Side-chain replacements in a minibinder against sulfurtransferase TusE

The target is sulfurtransferase TusE from unclassified Bacteroidota.

Target sequence: MATIELGGKVFEIDGDGFLTDPAVWNDEVATLFAKADGIEEMNDKHWAIVRIIRNNFEEKGNAPMIRMICQETGLKLREIYELFPLGPARGACRVAGLPKPDGCV

Starting binder sequence: NHFNYLFFGGKNASVEEMYDMLAETLDGTPRERRLLAEMRSRLRAAKSYAERERIFDEYAKKLLQ

Predicted starting complex, target first:
Amino acid sequence: MATIELGGKVFEIDGDGFLTDPAVWNDEVATLFAKADGIEEMNDKHWAIVRIIRNNFEEKGNAPMIRMICQETGLKLREIYELFPLGPARGACRVAGLPKPDGCV
Amino acid sequence: NHFNYLFFGGKNASVEEMYDMLAETLDGTPRERRLLAEMRSRLRAAKSYAERERIFDEYAKKLLQ
């Protein structure tokens, strides 16, 4: 079990930096994880992507297809990589508080 | 994993599906065509799905960042 301290709060994370308990996630937690990736302030595009990912996780238990994110936001795949420097998997899904789906490295 | 869900709906992708996923998002420049061809060659040579995922991720970053 690993931990990370962000904004004076301590979070349990796996070896790749994903939250182990998705129930602790909220908007404040998202902003703290985004800052750790160099996203100092999340704009409307960041939130749109994160909301789509989070809603899909809460409804279906996994990340959505990236095509759905692009369709709903009007963004191209390159723009998602520009908004999240670590990419959609390690960046956006982690900011959205998704646990690693297979639970292992 | 999140990569497989995001790009391929949670199912293992063929080499051609990985190629097509990136190709459809690009402009088709000479550099992009060379990198896509290189990726496809390495995907075909890979000995495991995990290796194919690593190769795909490497080229997605080269092409999109």
């Amino acid at each position: 079990m690993a931990t990370i301290e962000l904004g004076g709060k301590v979070f349990e994370i796996d070896g790749d930096g994903f939250l182990t308990d998705p129930a602790v996630w909220n908007d404040e937690v998202a902003t703290l994880f985004a800052k750790a990736d160099g996203i100092e302030e999340m704009n409307d595009k960041h939130w749109a992507i994160v909301r789509i990912i989070r809603n899909n996780f809460e409804e279906k238990g996994n990340a959505p297809m990236i095509r759905m994110i692009c369709q709903e936001t009007g963004l191209k795949l390159r723009e998602i990589y520009e908004l999240f420097p670590l990419g959609p998997a390690r960046g956006a899904c982690r900011v959205a508080g998704l646990p690693k789906p297979d639970g292992c490295v | 994993n999140h990569f497989n869900y995001l790009f391929f709906g949670g199912k293992n992708a063929s080499v051609e599906e990985m190629y097509d996923m990136l190709a459809e998002t690009l402009d088709g420049t000479p550099r992009e065509r060379r990198l896509l061809a290189e990726m496809r060659s390495r995907l075909r040579a890979a000995k495991s799905y995990a290796e194919r995922e690593r190769i795909f991720d490497e080229y997605a970053k080269k092409l999109l960042q």

Every structure and every change in binding described here is a prediction, not a measurement.

1. For binder replacement Tyr5→Leu, predicted affinity declines from the parent sequence, the best design so far. Tyr5, in the binder's N-terminal loop, rests against target Asn62, Ala63 and Pro101. Leucine may be too small to span that surface, but the variant has no reliable bound structure to confirm this.

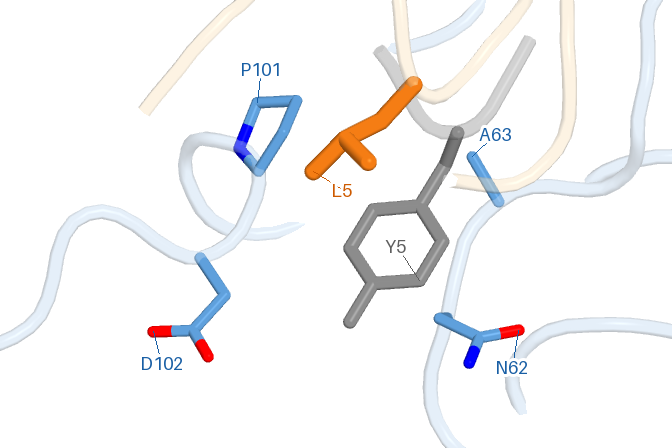
Tyr5→Leu, with the old side chain gray, the new one orange, and target Asn62, Ala63, Pro101 and Asp102 blue. Here and below, any dashes link polar atoms that lie close in one sampled model; the text goes by what most predictions agree on, which may be fewer bonds.

2. In a word, the prediction for Asn4→Pro is worse. Loop residue Asn4 makes no lasting target contact, and the variant cannot be placed with confidence. Proline restricts the backbone, but the contacts offer no explanation.

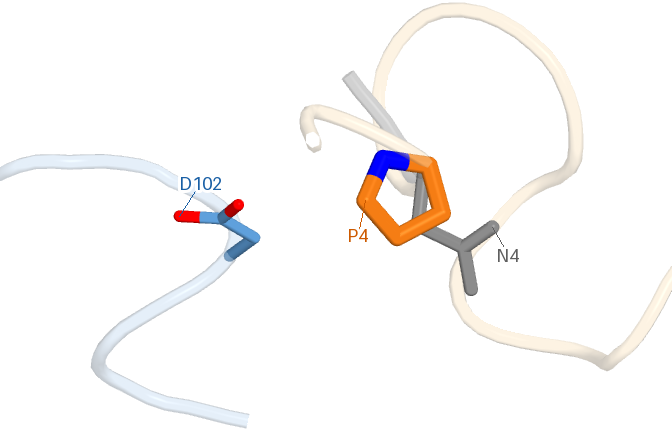
Asn4→Pro near target Asp102.

3. The predicted effect of His2→Leu/Gln65→Leu on binding is about neutral, so the parent sequence stays. Both leucines keep some nonpolar packing, but position 2 loses its hydrogen bond to the backbone of target Pro99, and position 65 its bond to that of Pro85. Neither bond appears essential in this setting.

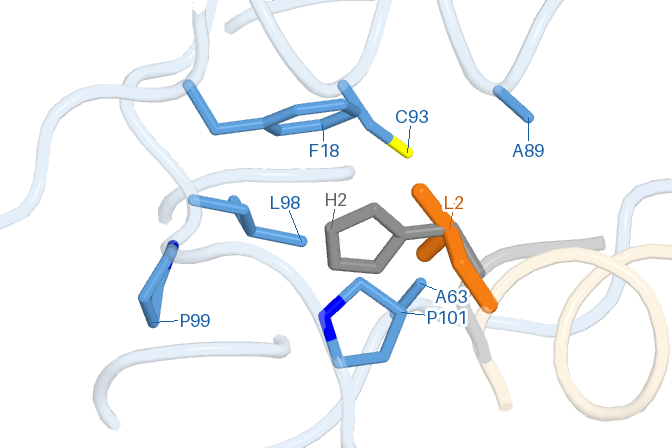
His2→Leu among target Phe18, Cys93, Pro99 and Pro101.

4. Relative to the parent sequence, Thr25→Glu is predicted to strengthen the association greatly. Threonine, in helix 1, simply lies against target Leu77. Glutamate keeps that packing and hydrogen-bonds to the backbone of target Leu77 and Arg78, plausibly because its longer side chain brings a carboxylate within reach of the amides. Binder Met21 now meets target Leu77 and binder Asp57 bonds to target Tyr81, although binder Glu32 loses its salt bridge to Arg78. This variant becomes the parent sequence.

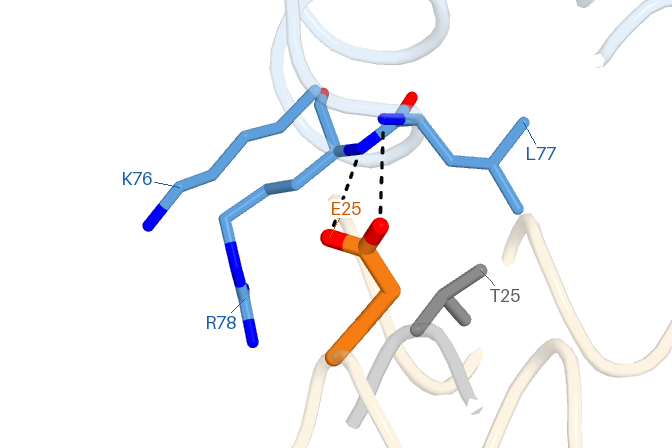
Thr25→Glu beside target Lys76, Leu77 and Arg78.

5. With Ala50→Gly/Asp57→Glu, the modelled hold on the target is looser. In helix 3, position 57 trades its hydrogen bond to target Tyr81 for a salt bridge to Arg90, and binder Glu25 loses some of its bonding. Position 50 has no steady contact, but glycine can destabilize a helix, so either replacement could be responsible.

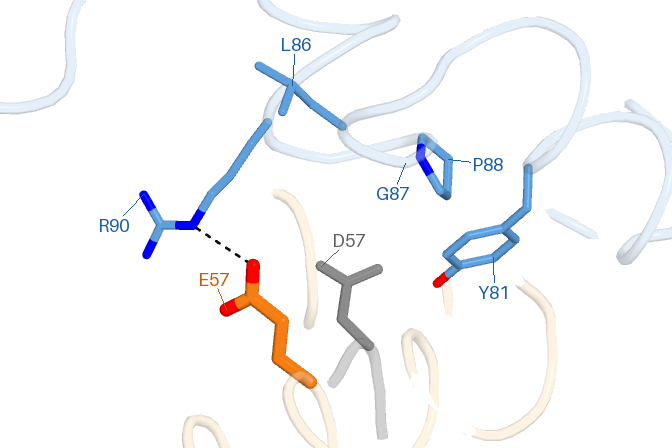
Asp57→Glu with target Tyr81, Leu86 and Arg90.

6. For Phe7→Asn/Leu63→Met, predicted affinity falls. The ring of Phe7 lies against target Ile66, Pro88 and Ala89, whereas the small, polar asparagine only grazes target Met65. Position 63 hardly reaches target Arg78 either way. Lost nonpolar packing is the likelier cause, though the pair does not isolate it.

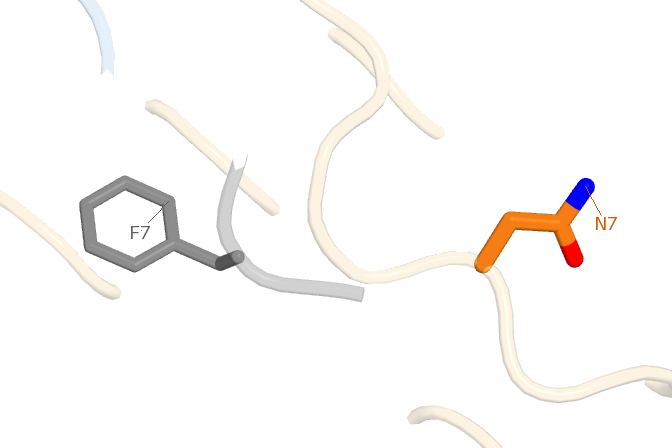
Phe7→Asn, with the old binder overlaid on the new pose.

7. The prediction for Arg40→Glu is, in a word, neutral. Neither side chain at this helix 2 position engages the target steadily, which probably explains why reversing the charge matters so little. The parent sequence is kept.

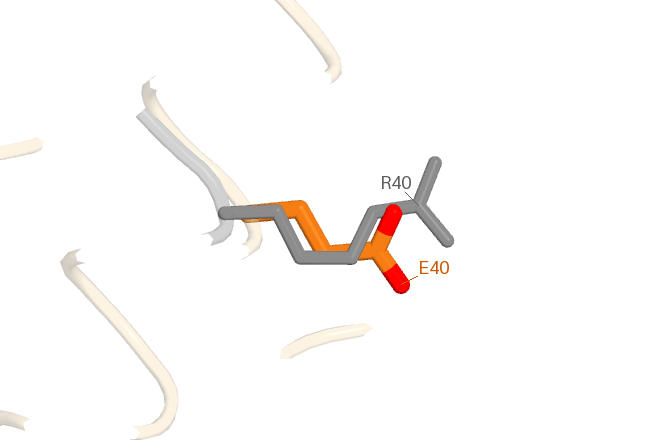
Arg40→Glu, with no target residue close enough to draw.

8. The computed effect of His2→Phe on binding is strongly unfavorable. In this parent sequence His2 touches only target Gly61, while phenylalanine spreads over Phe18, Cys93 and Leu98 through Pro101. Meanwhile binder Glu25 loses its bonds to target Arg78, and binder Met21 leaves target Leu77. Extra packing in one place may come at the expense of a better anchor elsewhere.

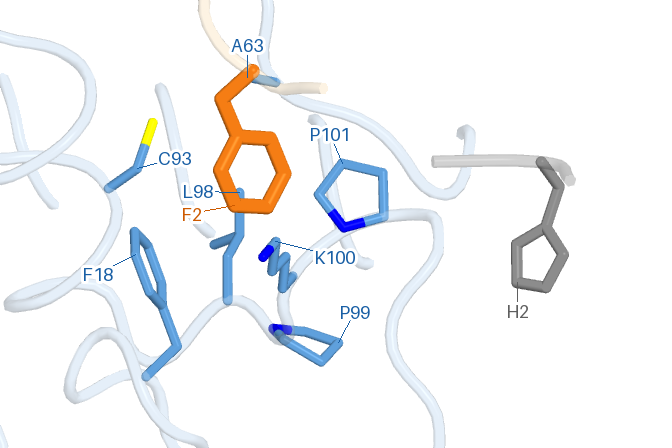
His2→Phe overlaid near target Phe18, Cys93, Leu98 and Pro101.

9. Relative to the parent sequence, Asn4→Pro/Leu6→Met strengthens the predicted association. Where asparagine had no steady partner, Pro4 settles against target Phe18, Ala89 and Cys93. Met6 keeps leucine's backbone hydrogen bond with target Ile66 and its packing against Pro88, Ala89 and Cys93. Binder His2 gains hydrogen bonds to target Asp14 and Asp16. Proline may shape the loop to fit, but it fared worse alone in variant 2, so any benefit seems to depend on Met6, Glu25 or both. The two replacements are carried forward.

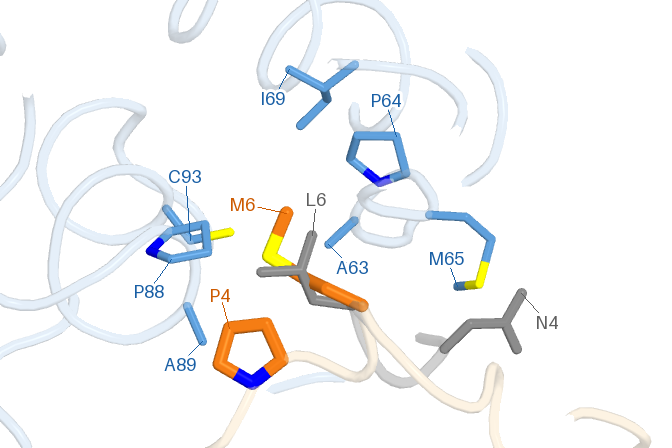
Asn4→Pro/Leu6→Met with target Ala63, Pro88, Ala89 and Cys93.

10. With Met6→Pro, the modelled hold is far looser. Proline lacks an amide hydrogen, which may explain why position 6 loses its backbone bond to target Ile66. It also gives up target Pro88, Ala89 and Cys93 for Ala63 alone. The binder shifts, and its His2 loses the bonds to target Asp14 and Asp16.

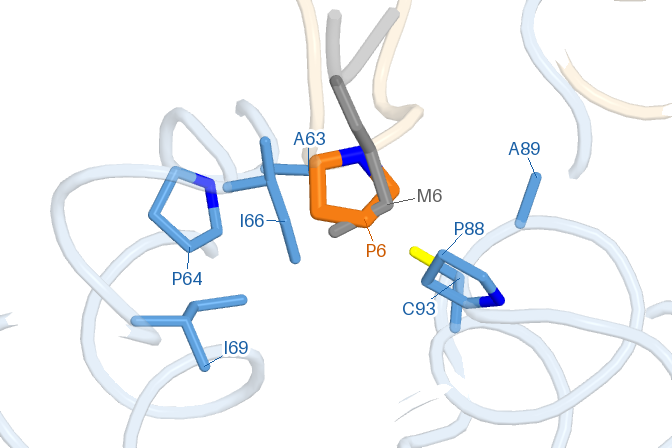
Met6→Pro with target Ala63, Ile66, Pro88 and Cys93.

11. For Pro4→Asn/Met21→Phe, predicted affinity drops steeply. In helix 1, Phe21 adds target Ile66 and Arg67 to methionine's contact with Leu77, but Asn4 abandons the patch that proline covered. The binder moves, and His2 again loses its aspartate partners. A more flexible loop, a bulkier residue 21 or both could be the cause.

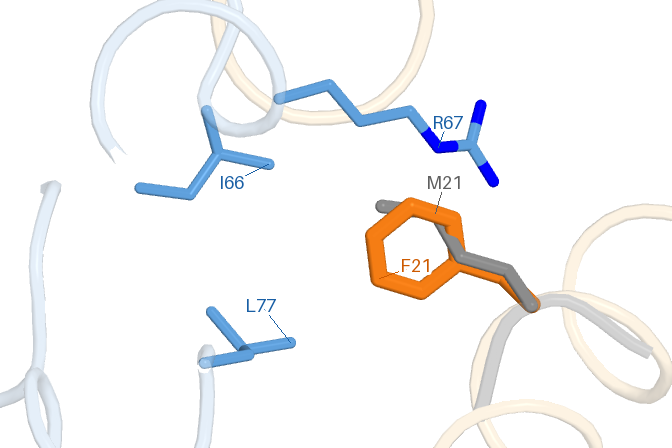
Met21→Phe overlaid near target Ile66, Arg67 and Leu77.

12. Put briefly, His2→Tyr/Glu25→Ser is predicted to be much worse. As the binder shifts, tyrosine keeps the backbone bond to target Pro99 but not the bonds to Asp14 and Asp16. The short serine still holds target Leu77 but lets go of Arg78. Both sites lose polar contacts, so neither can be singled out.

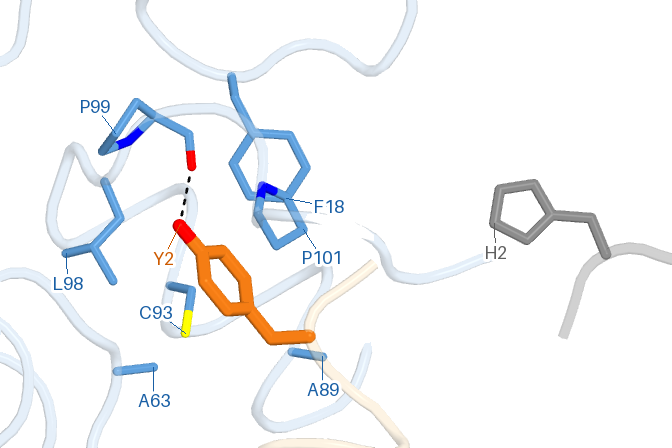
His2→Tyr overlaid near target Ala63, Cys93, Pro99 and Pro101.

13. The predicted effect of Phe7→Ile/Asp57→Trp on binding is very unfavorable. The replacements remove a ring that lies against target Ile66 and Pro88 and a carboxylate that bonds to target Tyr81. No dependable bound structure emerges, so crowding by tryptophan remains a guess.

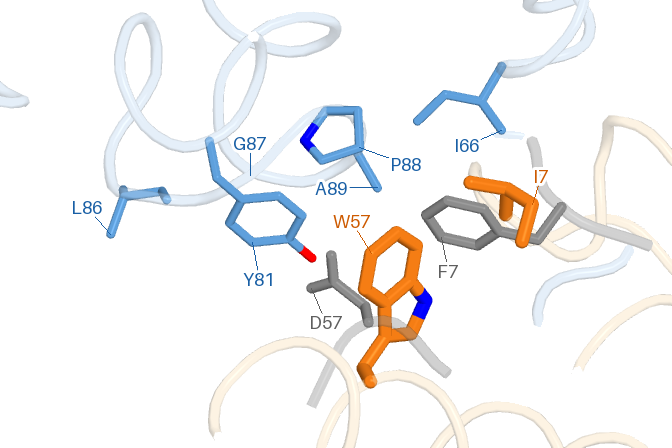
Phe7→Ile/Asp57→Trp with target Ile66, Tyr81 and Pro88.

14. Compared with the parent sequence, Glu17→Ser weakens the modelled association. Both side chains at this helix 1 position only brush target Arg67, yet the binder moves and its His2 parts from target Asp14 and Asp16. Longer-range attraction to the arginine might matter, but the local contacts do not explain the result.

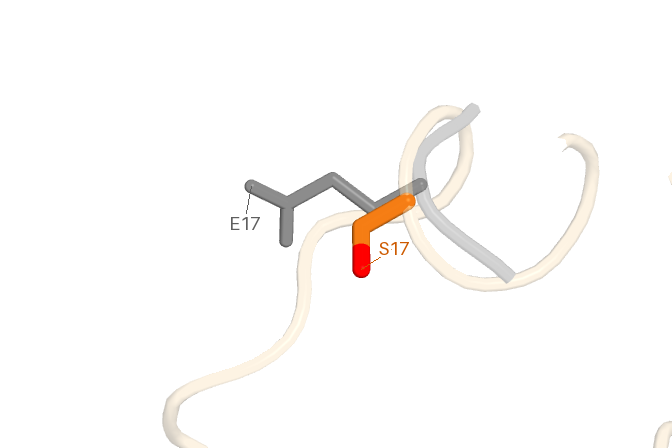
Glu17→Ser, with no target residue near enough to show.

15. With Asp57→Asn, the expected hold is much looser. Asparagine still hydrogen-bonds to target Tyr81, but the binder shifts and His2 loses its bonds to the target aspartates. A charged acceptor may suit the tyrosine hydroxyl better. Charge alone may not suffice, since the longer glutamate in variant 5 turns to another partner.

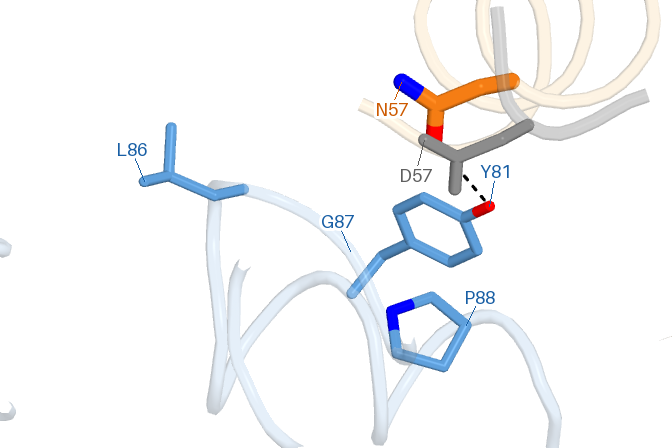
Asp57→Asn beside target Tyr81, Leu86, Gly87 and Pro88.

16. For Glu25→Arg, predicted affinity declines sharply. Arginine still leans on target Leu77, but the hydrogen bonds to Leu77 and Arg78 disappear and the binder is displaced. Its side chain cannot accept bonds from backbone amides, and its positive charge probably sits poorly near target Lys76 and Arg78.

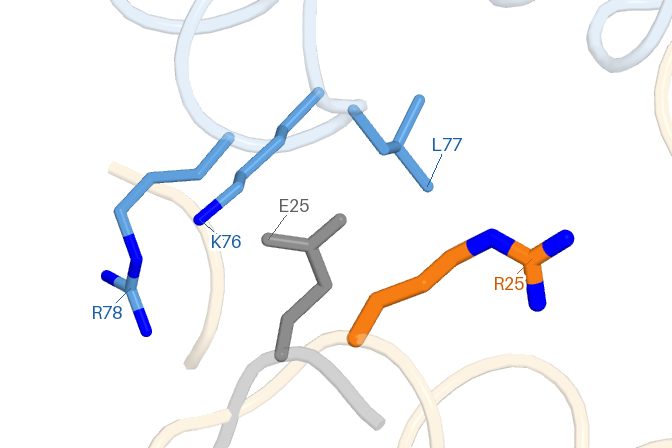
Glu25→Arg beside target Lys76, Leu77 and Arg78.

17. In short, the prediction for Asn1→Gln is far worse. The terminal asparagine only skims target Asp16, and glutamine finds no steady partner. The binder shifts and neighboring His2 loses its bonds to target Asp14 and Asp16, though the contacts at position 1 do not account for so large an effect.

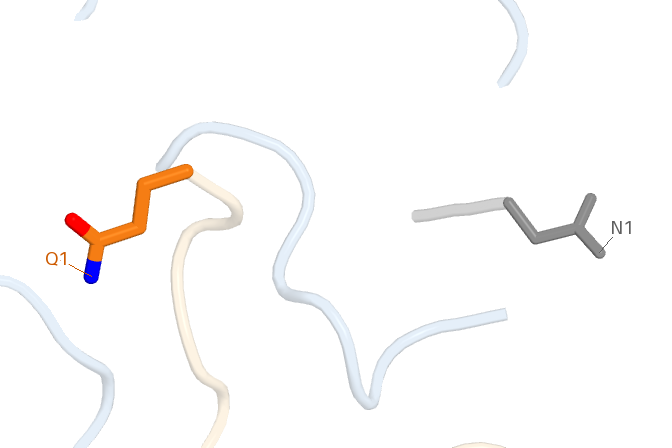
Asn1→Gln, with the old binder overlaid on the new pose.

18. The computed effect of Met6→Phe/Glu25→Asp on binding is strongly unfavorable. Phe6 keeps methionine's contacts and spreads onto target Ala63, Pro64, Ile66 and Ile69. The shorter Asp25 bonds to target Arg78 but loses Leu77, and in the shifted binder His2 leaves the target aspartates. Too much bulk at position 6 or too little reach at position 25 could explain this.

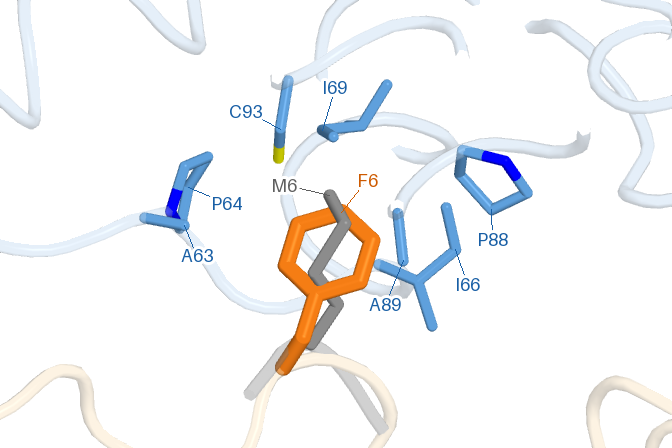
Met6→Phe among target Ala63, Pro64, Ile66 and Ile69.

The best design overall is variant 9, which carries Asn4→Pro/Leu6→Met/Thr25→Glu. It is predicted to bind far better than the starting sequence, and its interface is modelled with confidence.

Final binder sequence: NHFPYMFFGGKNASVEEMYDMLAEELDGTPRERRLLAEMRSRLRAAKSYAERERIFDEYAKKLLQ

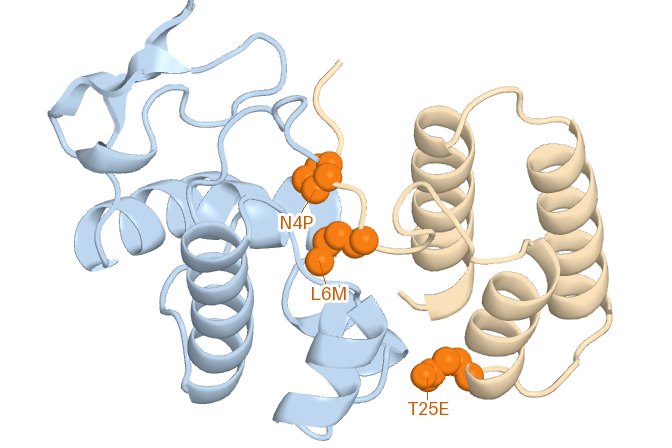
The final complex, with the target pale blue, the binder pale orange and the side chains that differ from the start as orange spheres.

The predictions favor glutamate at binder position 25, where its length and charge appear to suit the backbone of target Leu77 and Arg78. They also favor aspartate at position 57, facing target Tyr81. Around these polar contacts, binder Met21, Phe56, Ala60, Lys61 and Leu64 together cover target Leu77 and Tyr81.

In the binder's loop, the predictions favor Pro4 together with Met6 on the nonpolar surface of target Phe18, Pro88, Ala89 and Cys93, with the backbone at position 6 free to bond to target Ile66. Binder Phe7 adds a ring against Ile66 and Pro88. Histidine at position 2 combines packing with hydrogen bonds to target Asp14, Asp16 and Pro99, and many poorer variants lose its aspartate contacts.

The predictions argue against proline at position 6, arginine at 25, asparagine at 57, leucine at 5 and phenylalanine at 2. They also caution against treating lightly engaged residues such as binder Asn1 and Glu17 as free to change, or adding bulk that gains local packing at the cost of hydrogen bonds elsewhere.